The target was a gene transfer agent family protein from Paracoccaceae, possibly one domain of it.

Target sequence: MVNAYRGEVAIDVNGETQVMRLTLGALASLEARLESGSLVALVSRFEEGSFRAADLAVLISAGLGMEEDEVLRAEFGGGPMAAARAAAQLLKVTFALPEAEESQ

Starting minibinder: QSEEEAIRVAEFLKRLIAVDRELRRELRENAGNGRERRKIRRQLRLVAMLKVASIDYIRDYLNQ

A model of the two together, with the target as the first chain:
């Protein structure tokens, strides 16, 4: 069951529904792979609506705990646009200002 | 496992502090560029949120 208030976003990968979530550990690991400040810049591009194809692979990889080359080989239900919408939603629910608190 | 993640979060926090310093420098250098300043301020809010989360994580880890 997907809960947006817990930062979860569903995505169909290779015929199965999986759940993406950007945990603090996942973000820390992603930042360690990038130049300093690149994570912040990536998120900024999504907030401005100017994200890139490479940004999608990076985000989905981090959200699923899947290698980037594995993401590039995966088949996404609804095609590339559905994957792009899921990645954008993942960032929105992870970094959006809360309107209500999760479970409290 | 938990120690390995705590180390990664501590390193993340150190990078976030450096990023905060750089963004504040950029904000000063962009006086009069309202669009760029708004972008930088959004980035600073994101950094602040991640710093708080990282500090809370480390504090909880150290108190167990």
């Amino acid at each position: 069951m997907v809960n947006a208030y817990r930062g979860e976003v569903a995505i169909d990968v290779n015929g199965e529904t999986q759940v993406m979530r950007l945990t603090l550990g996942a973000l820390a690991s992603l930042e360690a792979r990038l130049e300093s400040g690149s994570l912040v810049a990536l998120v900024s591009r999504f907030e401005e609506g100017s994200f890139r194809a490479a940004d999608l692979a990076v985000l989905i990889s981090a959200g699923l705990g899947m290698e980037e080359d594995e993401v590039l080989r995966a088949e996404f239900g609804g095609g590339p646009m559905a994957a792009a919408r899921a990645a954008a939603q993942l960032l929105k629910v992870t970094f959006a200002l809360p309107e209500a608190e999760e479970s409290q | 496992q938990s120690e390995e993640e705590a180390i990664r979060v501590a390193e993340f926090l150190k990078r976030l502090i450096a990023v905060d310093r750089e963004l504040r420098r950029e904000l000063r250098e962009n006086a009069g560029n309202g669009r760029e300043r708004r972008k930088i301020r959004r980035q600073l809010r994101l950094v602040a949120m991640l710093k708080v989360a990282s500090i809370d994580y480390i504090r909880d880890y150290l108190n167990q």

All structures and binding outcomes here were computer predictions, and none was measured.

The first variant combined p.Glu5Asp, p.Arg8Lys and p.Arg15Lys in the binder's first helix. Glu5 had rested against target Gly25, Arg8 had hydrogen-bonded to target Ser29, and Arg15 had touched target Glu31 and hydrogen-bonded to its backbone. It ranked lower than the starting design, with no reliable docked structure. Every charge was preserved, so reach or hydrogen-bond geometry may have mattered.

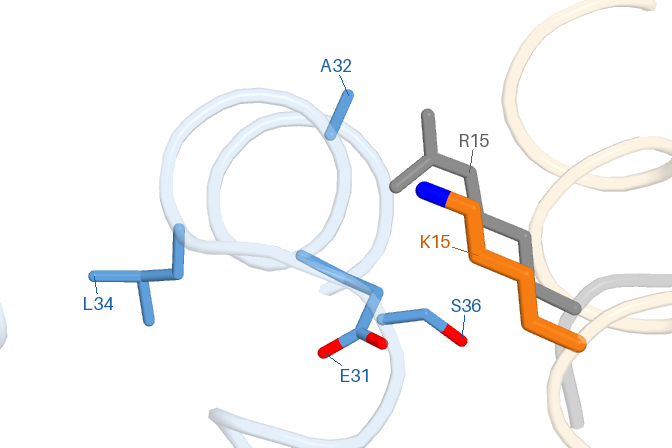
Binder p.Arg15Lys near target Glu31 and Ala32, with the old side chain gray, the new one orange and target residues blue. Only one of the repeated predictions is pictured each time, with dashes for its possible hydrogen bonds; a bond that most other predictions lack is treated as absent in the text.

Again from the start, p.Lys39Arg and p.Leu46Gln altered the second helix. Lys39 had grazed target Ser44 and Glu48, while Leu46 had sat against target Val40, Val43 and Phe95. Predicted binding was weaker, and the placement uncertain. A polar amide may have suited that greasy patch poorly, though neither substitution was tested alone.

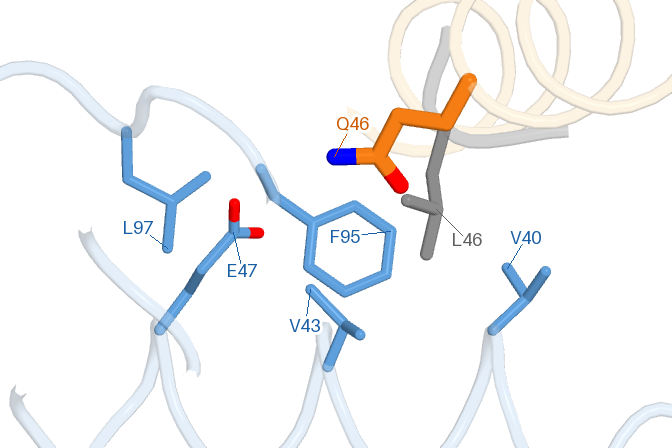
Binder p.Leu46Gln beside target Val40, Val43 and Phe95.

On its own, p.Glu5Asp shortened the side chain touching target Gly25. It scored below the starting design and could not be positioned dependably. Aspartate has less reach and favors helices less than glutamate, and either could have contributed.

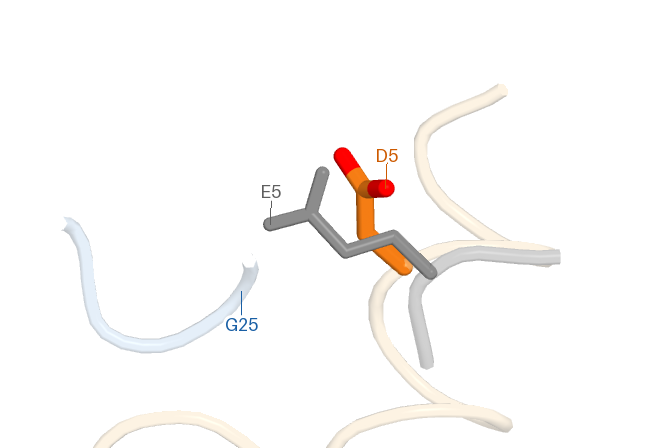
Binder p.Glu5Asp next to target Gly25.

Next came p.Leu46Lys with p.Met49Trp, replacing two residues that touched target Phe95, with Leu46 also meeting target Val40 and Val43. The pair ranked higher, making this variant the current lead. Lys46 kept the Val43 and Phe95 contacts and added a salt bridge to target Glu47, while Trp49 lay against Phe95. Lysine's hydrocarbon stem and charged tip plausibly suited a greasy patch with an acidic rim, though tryptophan's broad ring may have shared the credit.

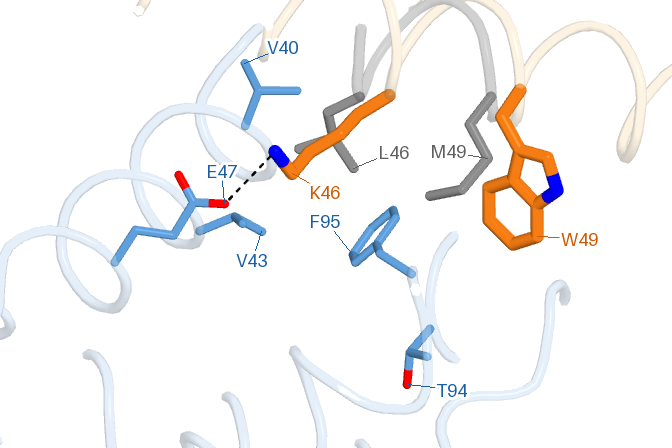
Binder p.Leu46Lys and p.Met49Trp near target Val43, Glu47 and Phe95.

The substitution p.Phe12Leu removed a ring nestled among target Leu24, Leu27, Ala28, Glu31 and Leu39. Predicted binding was far weaker than for the current lead, and no convincing complex emerged. Leucine is hydrophobic too, so the site probably needed the ring's size and flat shape.

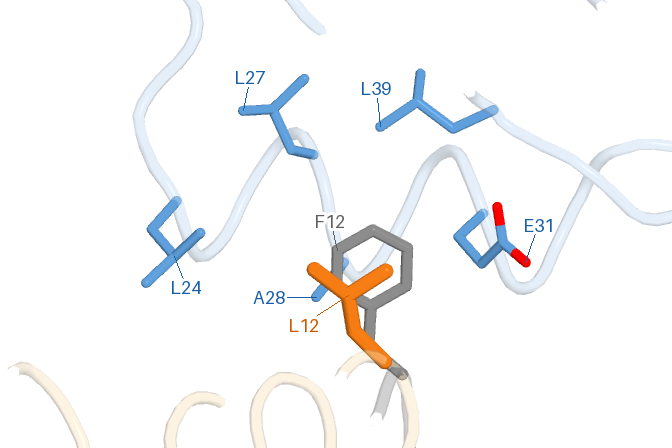
Binder p.Phe12Leu among target Leu24, Leu27, Ala28, Glu31 and Leu39.

Another variant brought in p.Glu5Phe, p.Arg15Trp and p.Ala53Lys, at positions touching target Gly25, Glu31 and Leu24, respectively. It scored far below the current lead, with its docking unresolved. Two aromatic rings in place of charged residues may have fitted poorly, but the three effects could not be separated.

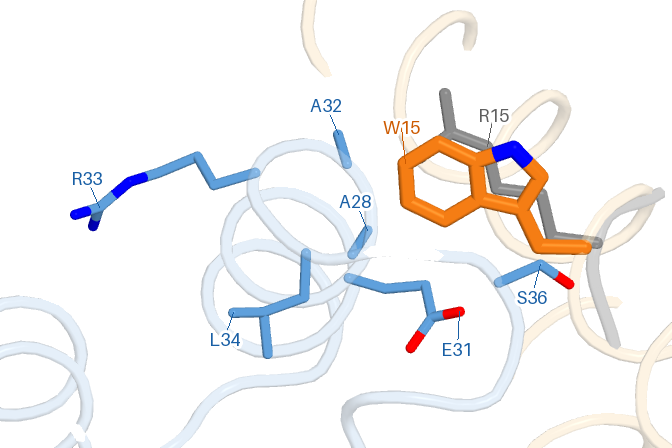
Binder p.Arg15Trp near target Glu31 and Ala32, overlaid on the earlier design's pose.

With p.Lys39His and p.Tyr57Leu, the binder exchanged a lysine that was by then salt-bridged to target Glu48 and a tyrosine lying against target Leu24. The combination was predicted to be very harmful and gave no trustworthy binding mode. Histidine is shorter and mostly neutral, while leucine is smaller than tyrosine, so either contact could have suffered.

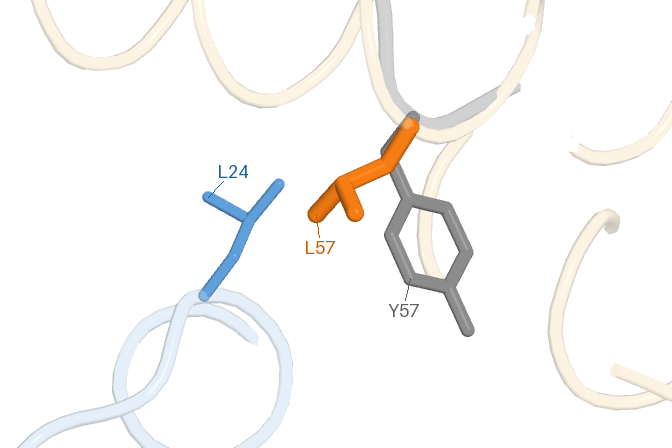
Binder p.Tyr57Leu beside target Leu24, overlaid on the earlier design's pose.

The single substitution p.Ala53Arg lengthened a small residue touching target Leu24. It was predicted to bind more tightly and became the current lead. Arg53 still met Leu24, while binder Gln43 gained contact with target Ser44 and binder Trp49 with target Leu97. No new salt bridge appeared, so the benefit may have come from the long stem's packing or slightly altered seating.

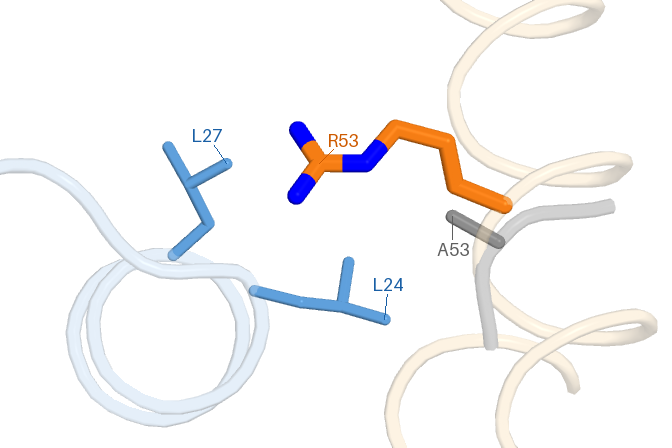
Binder p.Ala53Arg beside target Leu24 and Leu27.

Then p.Val19Thr put a hydroxyl on a residue that only brushed target Glu31 and Ser38. This variant ranked higher and took over as the current lead. Thr19 brushed the same residues plus target Val40. Such faint contacts did not explain the gain, although a polar group may have suited this partly polar edge.

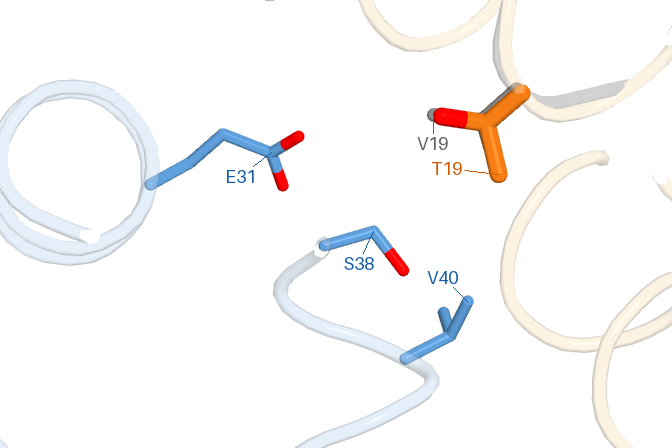
Binder p.Val19Thr near target Glu31, Ser38 and Val40.

In p.Lys46Arg, the substitution fell on the lysine that touched target Val43 and Phe95 and paired with target Glu47. Predicted binding was weaker. Arginine kept all those contacts, and binder Gln43 even gained a hydrogen bond to target Ser44. The contacts left the decline unexplained, though the bulkier tip may have fitted less comfortably.

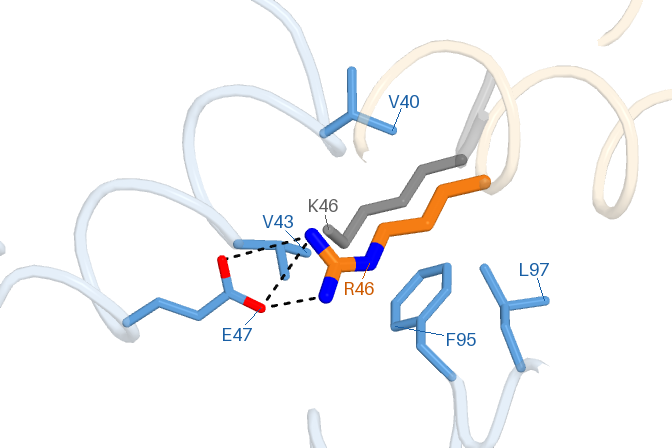
Binder p.Lys46Arg beside target Val43, Glu47 and Phe95.

The substitutions p.Phe12Tyr, p.Leu50Gln and p.Arg53Ile were tried together. Phe12 had filled the site around target Leu27 and Ala28, Leu50 had touched target Phe95, and Arg53 had touched target Leu24. The variant ranked much lower and lacked a credible docked arrangement. It added polar groups at two hydrophobic contacts and undid a helpful arginine, and any of these could have hurt.

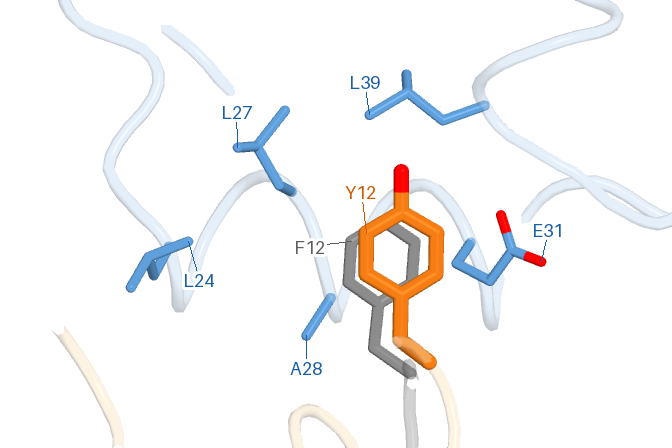
Binder p.Phe12Tyr among target Leu24, Leu27, Ala28 and Leu39.

A separate variant paired p.Phe12Tyr, in that same site, with p.Val47Leu, whose valine had leaned on target Val40. It was predicted to bind much more weakly, and its position was unclear. Both tyrosine variants had now fared badly, suggesting that the site disliked a hydroxyl, although the larger Leu47 could also have crowded the interface.

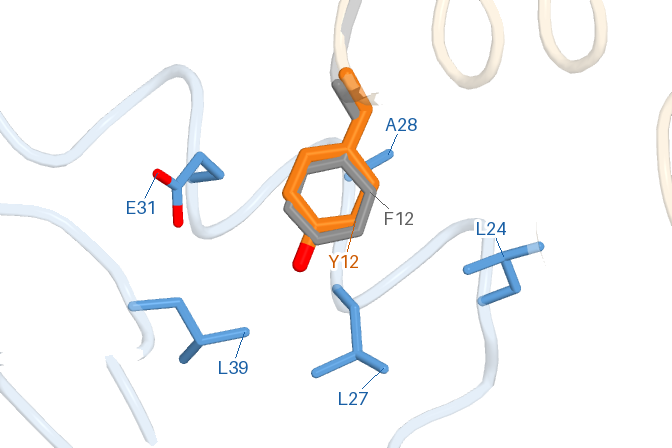
Binder p.Phe12Tyr with target Leu27, Ala28, Glu31 and Leu39.

With p.Val9Leu, a residue touching target Leu24 grew by one carbon. The result scored below the current lead. Leu9 still reached Leu24 and binder Arg8 gained contact with target Ala28, but binder Phe12 and Tyr57 lost Leu24, and binder Glu5 lost target Gly25. Leucine's branching, farther from the backbone, may have nudged its neighbors off the surface.

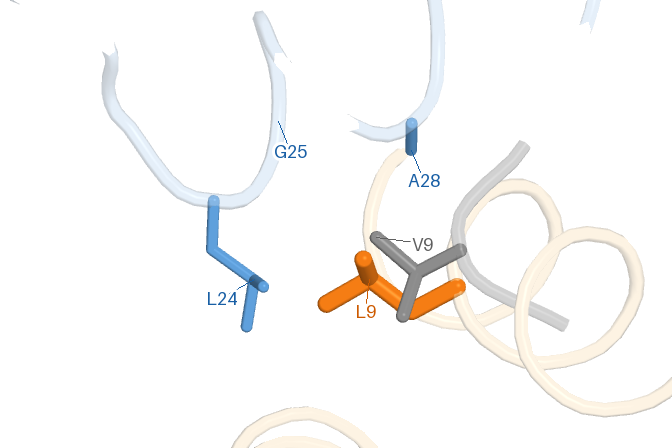
Binder p.Val9Leu near target Leu24, Gly25 and Ala28.

The pair p.Arg8Lys and p.Ser54Asn replaced an arginine hydrogen-bonded to target Ser29 and a serine in faint contact with target Leu24. Predicted binding was much weaker. Lys8 merely skimmed target Ala28 and Ser29, and Asn54 stayed marginal. The lost hydrogen bond was a plausible cause, as was asparagine's poor fit in helices.

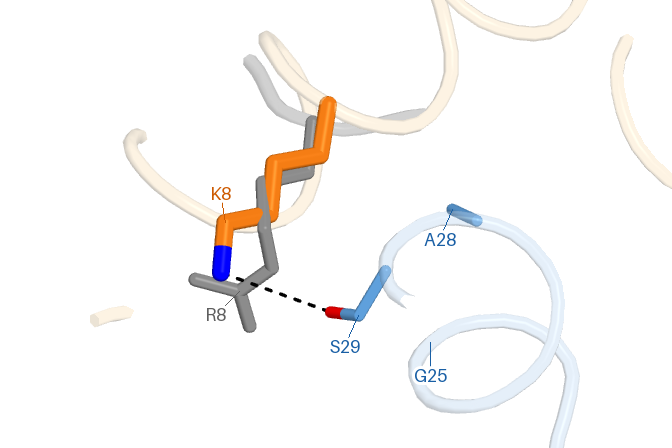
Binder p.Arg8Lys near target Ala28 and Ser29.

Another combination was p.Arg15Lys with p.Lys46Gly. Arg15 had lain against target Glu31, and Lys46 had spanned target Val43, Phe95 and Glu47. This variant ranked far lower, without a dependable model of the complex. Glycine could supply neither packing nor a salt bridge and tends to loosen helices, though Lys15 may have added to the loss.

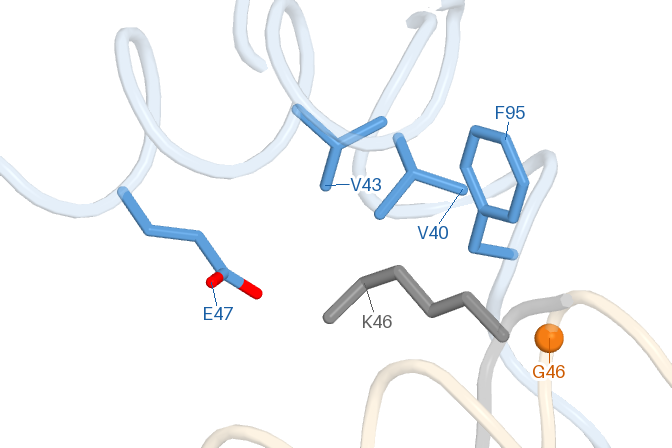
Binder p.Lys46Gly beside target Val43, Glu47 and Phe95.

By itself, p.Gln43Ile changed a residue lying against target Val40 and Ser44. It was predicted to be very harmful, leaving the binder's placement in doubt. Glutamine's flexible stem and polar end probably matched this mixed surface better than a stiff, branched hydrocarbon did.

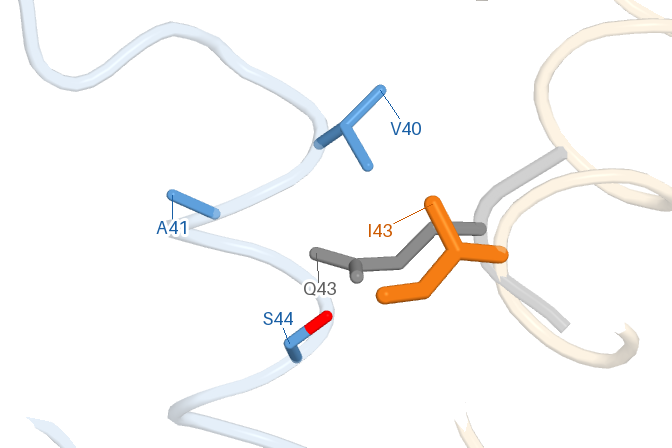
Binder p.Gln43Ile near target Val40, Ala41 and Ser44.

The substitution p.Arg42Ser shortened a side chain that just reached target Glu47. It was predicted to be harmless, ranking about level with the current lead, which was retained. Ser42 made no lasting target contact, while binder Gln43 gained a hydrogen bond to target Ser44 and binder Lys46 touched target Val40. Arg42 had apparently contributed little at that stage.

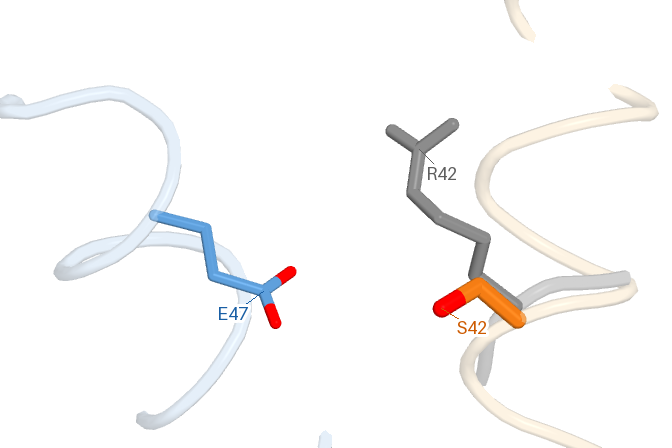
Binder p.Arg42Ser near target Glu47.

A further variant combined p.Val9Ile, p.Glu22Arg and p.Val47Ala. Val9 had touched target Leu24, Glu22 had made no consistent contact, and Val47 had touched target Val40. It scored above the current lead and replaced it. Ile9 kept Leu24, Arg22 hydrogen-bonded to target Ser38, Ala47 only grazed Val40, and binder Arg42 gained a salt bridge to target Glu48. The new polar contacts may have helped, and isoleucine, unlike leucine, preserved valine's branching near the backbone, but no single substitution could be credited.

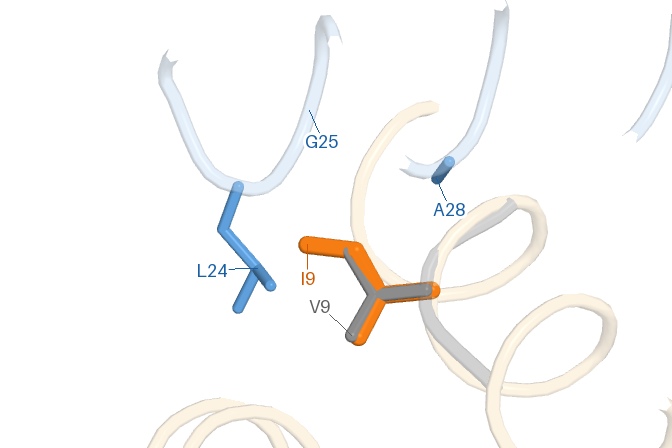
Binder p.Val9Ile near target Leu24, Gly25 and Ala28.

On that background, p.Leu50Arg replaced a leucine resting against target Phe95. The variant was predicted to bind far more weakly and found no well-defined position. Putting a large charged group into hydrophobic surroundings was the likely cost.

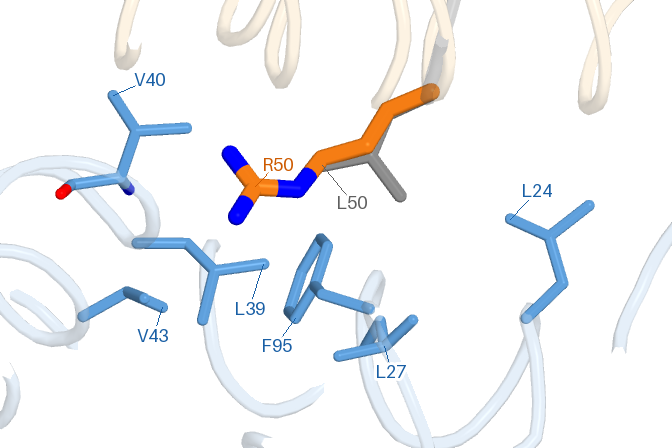
Binder p.Leu50Arg near target Val40, Val43 and Phe95, overlaid on the earlier design's pose.

The best design overall carried p.Val9Ile, p.Val19Thr, p.Glu22Arg, p.Leu46Lys, p.Val47Ala, p.Met49Trp and p.Ala53Arg. It ranked far higher than the start, and its interface was predicted with confidence.

Final sequence: QSEEEAIRIAEFLKRLIATDRRLRRELRENAGNGRERRKIRRQLRKAAWLKVRSIDYIRDYLNQ

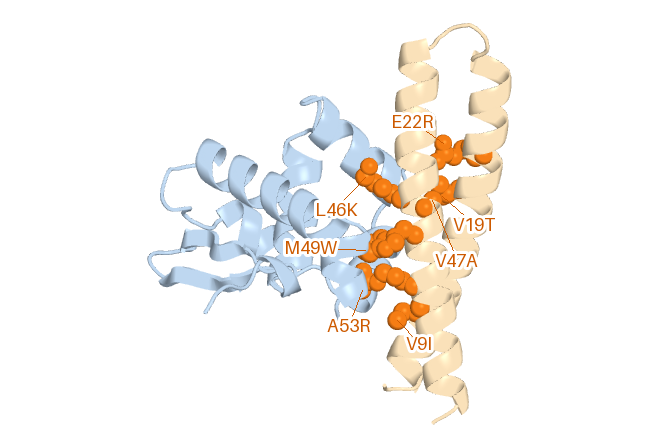
The final complex, with the target pale blue, the binder pale orange and side chains that differ from the start as orange spheres.

The predictions favored a hydrophobic center on the binder. Phe12 filled the site formed by target Leu24, Leu27, Ala28, Glu31 and Leu39, while Trp49 and Leu50 covered target Phe95. Target Leu24 was surrounded by valine or isoleucine at binder position 9, the long Arg53 and the aromatic Tyr57.

Around that center, they favored long polar or positive binder side chains: Lys46 reaching across target Val43 to Glu47, Gln43 against target Val40 and Ser44, Arg15 at target Glu31, Arg22 at target Ser38 and Lys39 at target Glu48. Threonine was preferred to valine at binder position 19, while Arg42 was dispensable when tested, before its salt bridges formed.

The clearest binder substitutions to avoid were leucine at 9 or 12, isoleucine at 43, arginine at 46 or 50, and aspartate at 5. Tyrosine at 12 and lysine at 8 or 15 were also suspect, though tested only in combinations. Keeping charge or hydrophobicity was often not enough, and side-chain length and shape appeared to matter as well.